Side-chain recognition between a minibinder and a bacterial thioredoxin domain-containing protein

A surface that mixes hydrocarbon with charged and polar groups poses a problem for any binder. Covering the hydrocarbon releases water favorably, but covering its polar neighbors takes away hydration that must be repaid. The site considered here, on a bacterial thioredoxin domain-containing protein, is such a surface, with a valine and a leucine set in helices among amides, carboxylates and basic groups.

The target sequence is: MVKTNSMYLELGTQLPFFEMINVNSSNQEKYNFSRLDNRHLLLMFICAHCPFVKYIENHISVLSADIEDQVQTIAISSNDIVTHPSDSPENLRNQAKLQGWTFPYLYDERQVFAKKLKAACTPDFYLFSNAGNKKFPLFYHGQLDSSRPSNDIPITGEDLRAAVQELNKNSNYPNPQQPSLGCNIKWTPGGEPDWFK

The starting design, a 77-residue minibinder, is: MREELKKEYEALNRAFTTKRQKKIGKIFMKKFEEIGSENLSKEDIEFIRSNAEELRPYATTPEQKEIVQRILDILDQ

Predicted structure:
């Protein structure tokens, strides 16, 4: 595990088109941009075995349910499974089942989507507003909260939940936005993006 | 221990009244049922304890709070 902060991605960046296998579906169906509904979108980069993800897993369950009236949730795992088989689609599906997650969990096999969003670590949270006409500009990119396994701060989702509240009010971008800290995304050897070290 | 916990989770879901509470209760009952072991391991117990702590803010009535506390008390046996 390599501790990694999230990279900067300019707020207002349009959500890229995507199509990936949804491991949290009965037939491992593909899920794509056209399946998004009228709600805002929370994208989470996570995986099955990252200690930072496991630390917050139980809160993800309540978070997604708390915000679902206004915000749809999608999880994405982009780790290379040849070098890290513990993050296989089967293990991602088992994680979702154990956690009671009902939202799509997308397997970014080619890592193209992670690269388009400059994703660097798990867990990492991207909140996109739905501006209509297939426009989903980035509203918030950062941590869930300041809680870490090594500090006494409780897991509350404070930072992300505050961003959701501001988005629902049609307010300005939340300030401050603290970067996520997590495990580095496991890039396919030889395919690492320039920002990876 | 598993049967005692099951009865308490069922009681909590019956005691939950709001739409939010009922949704959360269903999620956590599903998480409990996904534990396939007949005998709960130490890891299973910690998983259930962590889930009960996540439920605590959603228990708003005295009855609901007592049920969450009973779940936690059972786990400390």
């Amino acid at each position: 595990m390599v501790k990694t902060n999230s990279m900067y991605l300019e707020l207002g960046t349009q959500l890229p088109f995507f199509e990936m296998i949804n491991v949290n579906s009965s037939n491992q169906e593909k899920y794509n941009f056209s399946r998004l509904d009228n709600r805002h979108l929370l994208l989470m980069f996570i995986c099955a075995h990252c200690p930072f993800v496991k630390y917050i897993e139980n809160h993800i369950s309540v978070l997604s349910a708390d915000i679902e009236d206004q915000v749809q949730t999608i999880a994405i795992s982009s780790n290379d499974i040849v070098t890290h088989p513990s993050d296989s689609p089967e293990n991602l599906r088992n994680q979702a089942k154990l956690q009671g997650w009902t939202f799509p969990y997308l397997y970014d096999e080619r890592q193209v989507f992670a690269k388009k969003l400059k994703a660097a670590c798990t867990p990492d949270f991207y909140l996109f507003s739905n501006a209509g006409n297939k426009k989903f500009p980035l509203f918030y990119h950062g941590q869930l909260d300041s809680s870490r396994p090594s500090n006494d701060i409780p897991i509350t989702g404070e930072d992300l939940r505050a961003a959701v509240q501001e988005l629902n009010k049609n307010s300005n971008y939340p300030n401050p936005q603290q970067p996520s800290l997590g495990c580095n995304i496991k890039w396919t050897p030889g395919g690492e993006p320039d920002w990876f070290k | 221990m598993r049967e005692e916990l099951k009865k308490e989770y069922e009681a909590l879901n019956r005691a939950f009244t709001t739409k939010r509470q009922k949704k959360i209760g269903k999620i956590f009952m599903k998480k409990f049922e996904e534990i396939g072991s007949e005998n709960l391991s130490k890891e299973d117990i910690e998983f259930i304890r962590s889930n009960a702590e996540e439920l605590r803010p959603y228990a708003t009535t005295p009855e609901q709070k007592e049920i969450v506390q009973r779940i936690l008390d059972i786990l400390d046996q």

Every structure described here is computed, and every gain, loss or lack of effect is likewise an estimate rather than a measurement.

The starting binder meets the target with its second and third helices. Its Ile24, Phe28 and Tyr58 gather around target Val62, while its Glu34 and Phe47 lie against target Leu98. Binder Arg20 and Lys23 form salt bridges with target Asp66 and Glu68, respectively, and binder Lys31, Ser50 and Asn51 hydrogen-bond to target Asn58.

The double mutant Lys31→Gln, Tyr58→Glu scores below the starting design. Lys31, in helix 2, hydrogen-bonds to target Asn58 and Gln99, and Tyr58, in helix 3, covers target Val62 while hydrogen-bonding to Asp66. The mutant cannot be placed reliably, so its contacts are unknown. Glutamine may fall short of the lysine's partners, and glutamate would bring negative charge toward Asp66, but the two effects cannot be separated.

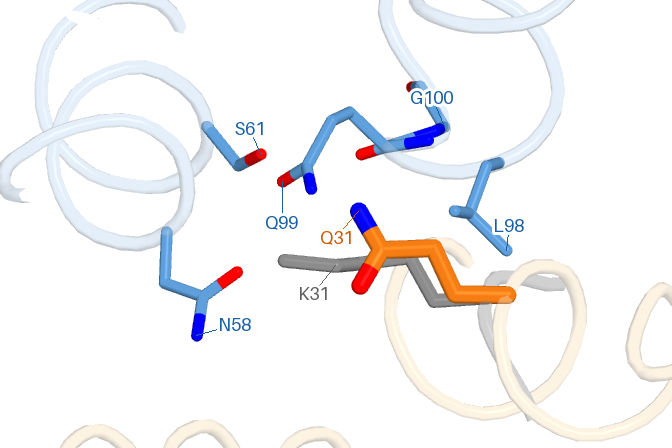
Lys31→Gln is laid onto the earlier design's pose, with the old side chain gray, the new one orange, and target Asn58, Ser61, Leu98, Gln99 and Gly100 blue. Only one of the repeated predictions is pictured each time, with dashes for its possible hydrogen bonds; a bond that most other predictions lack is treated as absent in the text.

Combining Lys30→His with Lys31→Tyr is predicted to be deleterious. Binder Lys30 only grazes target Gly100, so Lys31 has more to lose. No dependable model of the new complex emerges. A rigid phenol could fit poorly where a flexible amine reaches between amides, although the histidine may share the blame.

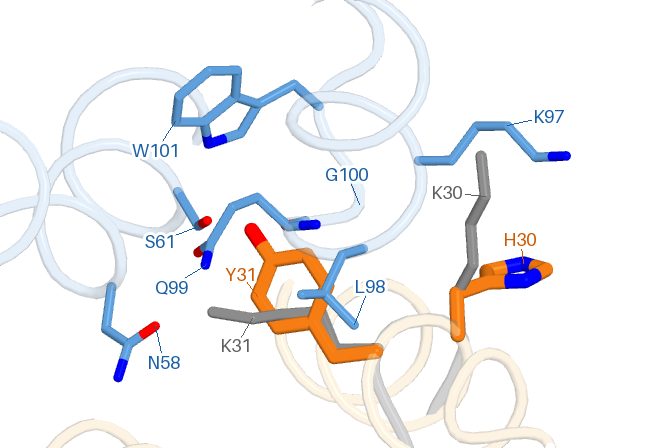
Lys30→His and Lys31→Tyr are laid onto the earlier pose near target Asn58, Gln99 and Gly100.

Lys23→Arg is predicted to be neutral. The lysine, in helix 2, rests against target Glu68 and pairs with its carboxylate. Arginine keeps the positive charge and could plausibly do the same, though its placement is uncertain. The lysine is retained.

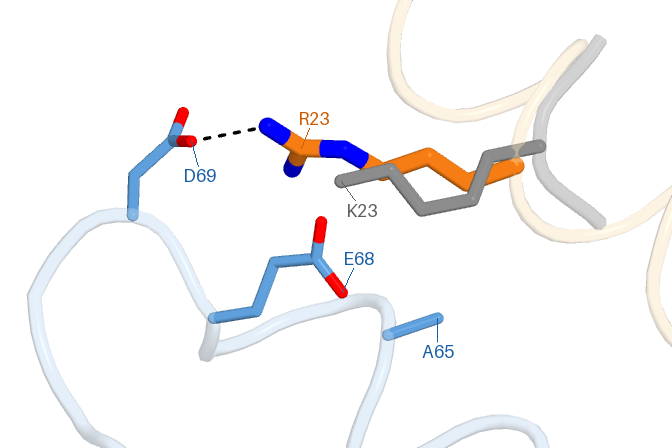
Lys23→Arg is shown with target Ala65, Glu68 and Asp69.

Shortening an acid in helix 2, Glu34→Asp, is expected to hurt. Glutamate lies against target Lys97 and Leu98, while the contacts of aspartate cannot be assigned with confidence. With one methylene fewer, it offers the leucine less hydrocarbon and is also a poorer helix former, and either could account for the loss.

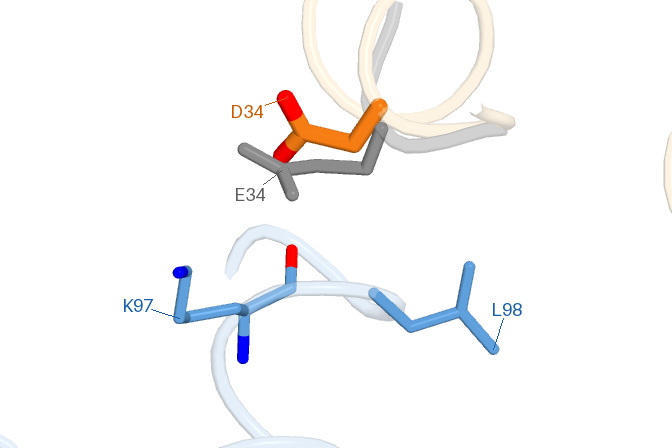
Glu34→Asp is laid onto the earlier pose beside target Lys97 and Leu98.

The mutant Asn51→Leu is inferior by the score. In helix 3, Asn51 hydrogen-bonds to target Asn58. Leucine is similar in size but cannot make that bond, and it might leave the target amide covered without a partner. In the absence of a reliable pose, this remains an inference.

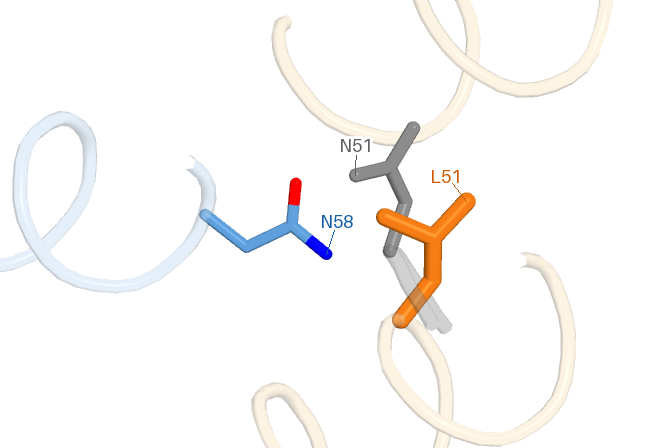
Asn51→Leu is shown with target Asn58.

Glu34→Gln is predicted to be tolerated, with no gain, and is not adopted. The amide lies against target Lys97 and Leu98 just as the acid does. Removing the charge while keeping the length thus changes little, which suggests that the carboxylate earns little from the nearby lysine.

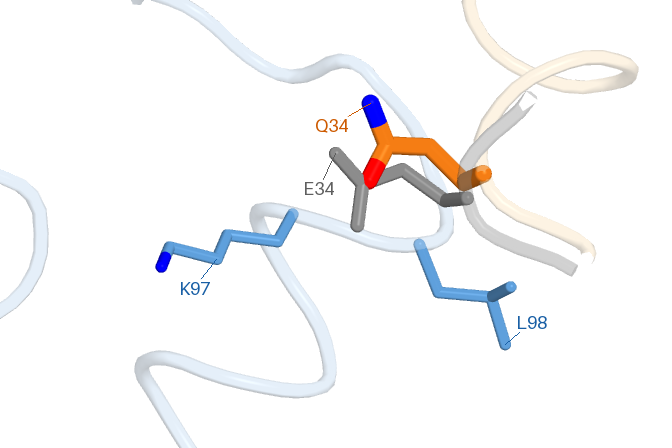
Glu34→Gln appears beside target Lys97 and Leu98.

Together, Ile24→Val and Lys30→Gly are predicted to be damaging. Ile24 sits against target Val62, whereas Lys30 is peripheral, and the mutant's binding geometry is unresolved. Trimming the isoleucine may loosen the hydrophobic contact, and glycine may destabilize helix 2. Neither mutation is tested alone.

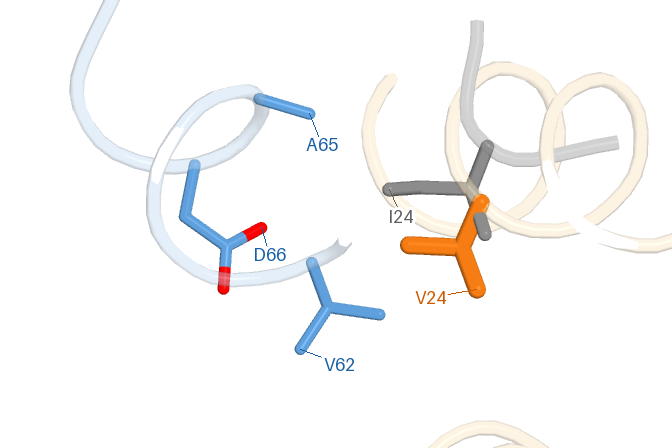
Ile24→Val is shown with target Val62, Ala65 and Asp66.

Tyr58→His scores below the starting design, which is still the best design so far. Tyrosine offers target Val62 a broad nonpolar face and Asp66 a hydrogen bond. The smaller, more polar imidazole probably serves this pair less well, although the prediction leaves its position in doubt.

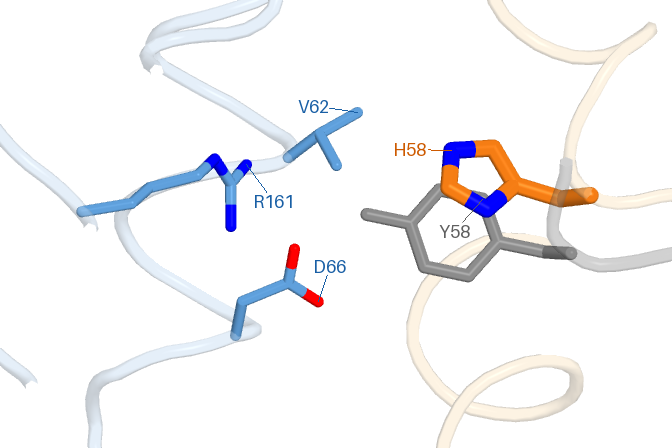
Tyr58→His is shown among target Val62, Asp66 and Arg161.

Glu34→Ala is predicted to be beneficial, and this mutant becomes the best design so far. Alanine gives up the contact with target Lys97 but keeps that with Leu98, and elsewhere binder Glu54 settles against target Val62. A methyl group seems sufficient for the leucine. The order at this position, alanine ahead of glutamate and glutamine with aspartate behind, also follows helix propensity, so a steadier helix may contribute.

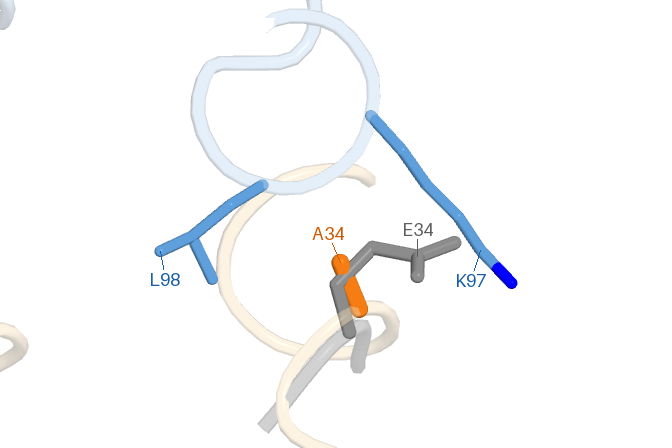
Glu34→Ala appears beside target Lys97 and Leu98.

On the Ala34 background, Lys23→Tyr with Ile27→His scores far below the best design so far. In that design Lys23 forms salt bridges with target Glu68 and Asp69, and Ile27, a helical turn away, brushes target Ser61, Ala65 and Gln99. No trustworthy arrangement is found for the mutant. Tyrosine cannot supply the charge, and histidine puts a polar ring in place of hydrocarbon, so either or both could underlie the large loss.

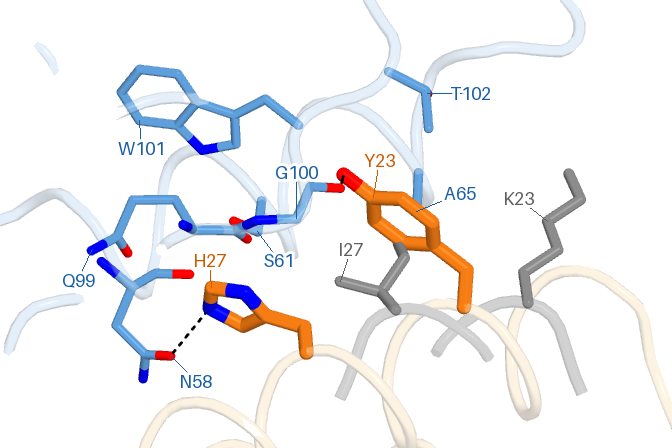
Lys23→Tyr and Ile27→His are shown with target residues including Ser61, Ala65 and Gln99.

Ile35→Leu scores about level with the best design so far and is not carried forward. This binder residue lies in a loop, and both isomers make only glancing contact with target Leu98. The position of the branch apparently matters little at the rim of the interface.

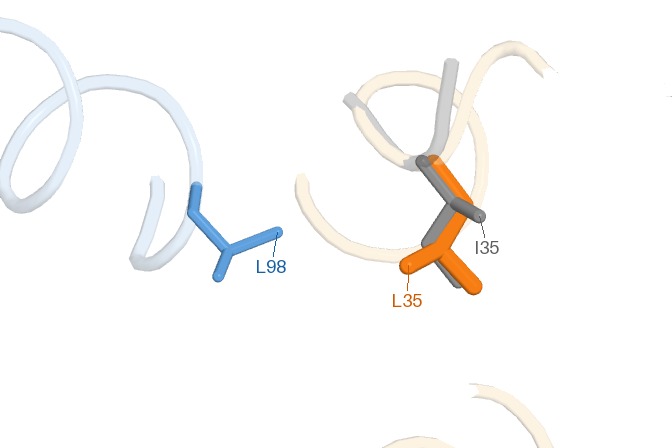
Ile35→Leu is shown with target Leu98.

Ala34→Ser is predicted to be deleterious, so alanine stays. Serine keeps the contact with target Leu98 and adds a hydrogen bond to its backbone, so the contacts alone do not explain the result. The bond may fail to repay the dehydration of the hydroxyl, and serine's weaker helix propensity fits the pattern already seen here.

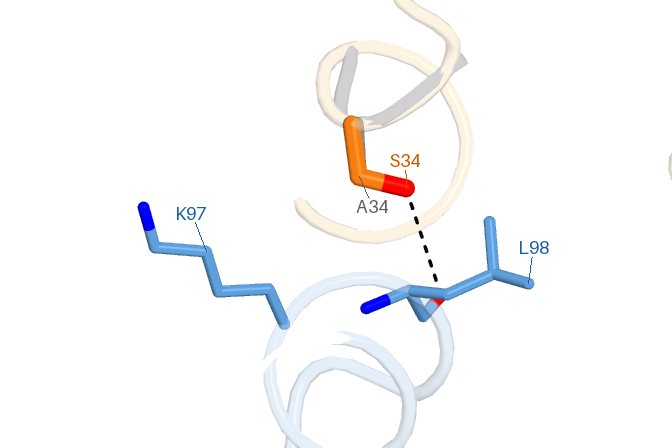
Ala34→Ser appears beside target Lys97 and Leu98.

Lys30→Arg is predicted to be advantageous and joins Ala34 in the best design so far. Lysine scarcely reaches Gly100 and Thr102 in a target loop, whereas arginine lies against Gly100 and hydrogen-bonds to its backbone. Binder Ile27 also closes onto target Ser61. Since the charge is unchanged, the gain probably reflects the reach and shape of the guanidinium group, which suits the accessible backbone of a glycine.

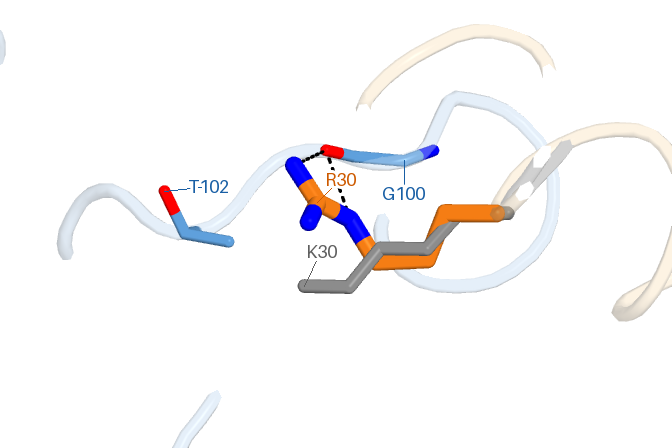
Lys30→Arg is shown with target Gly100 and Thr102.

The helix 3 double mutant Phe47→Arg, Glu54→Ala is far superior by the score, and both mutations are kept. Arg47 lies against target Leu98, as phenylalanine does. Ala54 keeps the contact with target Asn58 but loses glutamate's contact with Val62 and its hydrogen bond to His59. Binder Phe28 now reaches target Asn58, while Ser50 and Asn51 lose their hydrogen bonds to that residue and Lys23 loses its salt bridge to target Asp69. These contacts do not readily explain so large a gain. Alanine may spare the cost of dehydrating a carboxylate, and the added net positive charge may suit the site's acids, but neither mutation can be credited alone.

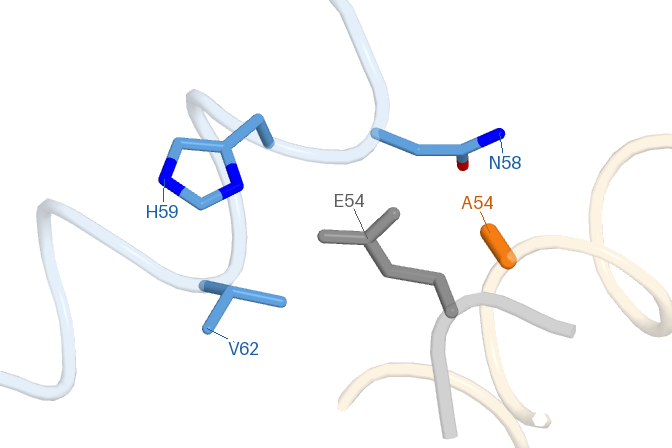
Glu54→Ala is shown with target Asn58, His59 and Val62.

Lys31→Arg is expected to hurt, and the lysine is retained. Lysine hydrogen-bonds to target Asn58 and Gln99. Arginine lies against both, bonds to their backbones, and also bonds to the side chains of target Asn58 and Ser61. Elsewhere, binder Lys23 and Arg30 gain packing against target Glu68 and Thr102, respectively. However, binder Phe28 loses its hold on target Asn58 and Val62, and binder Ala54 parts from Asn58. The bulkier group seems to buy its hydrogen bonds at the expense of more valuable central packing.

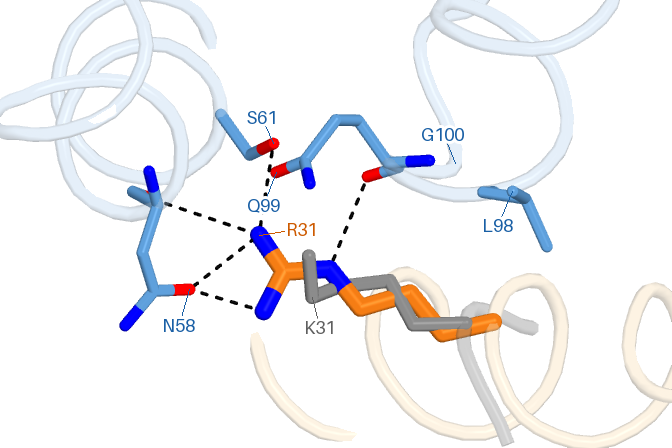
Lys31→Arg is shown among target Asn58, Ser61, Leu98, Gln99 and Gly100.

The best design overall carries Lys30→Arg, Glu34→Ala, Phe47→Arg and Glu54→Ala. It scores far above the start, and its interface is predicted with confidence.

Its sequence is: MREELKKEYEALNRAFTTKRQKKIGKIFMRKFEAIGSENLSKEDIERIRSNAEALRPYATTPEQKEIVQRILDILDQ

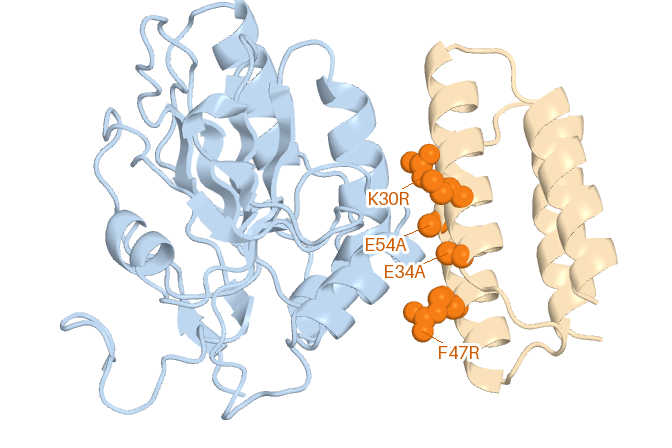
The whole final complex is shown with the target pale blue, the binder pale orange, and the side chains that differ from the start as orange spheres.

The predictions favor a binder that surrounds target Val62 with large hydrophobic side chains, here Ile24, Phe28 and Tyr58, and places basic residues around that center. Binder Arg20 and Lys23 pair with target Asp66 and Glu68, and arginine serves about as well at position 23. Elsewhere the two bases are not interchangeable: arginine is preferred at binder position 30, facing the backbone of target Gly100, and lysine at position 31, between target Asn58 and Gln99. Alanine is the favored residue at binder position 34, against target Leu98, and binder Arg47 and Ala54 are favored as a pair.

The predictions disfavor short polar side chains at binder position 34, histidine at 58 and, at least in the starting design, leucine at 51. Evidence from double mutants also advises caution in removing the charge at 23, putting a polar ring at 27, shrinking 24 or placing glycine at 30. On this surface, an added hydrogen bond is not by itself a sign of stronger predicted binding, and it must be weighed against the water it displaces and the packing it disturbs.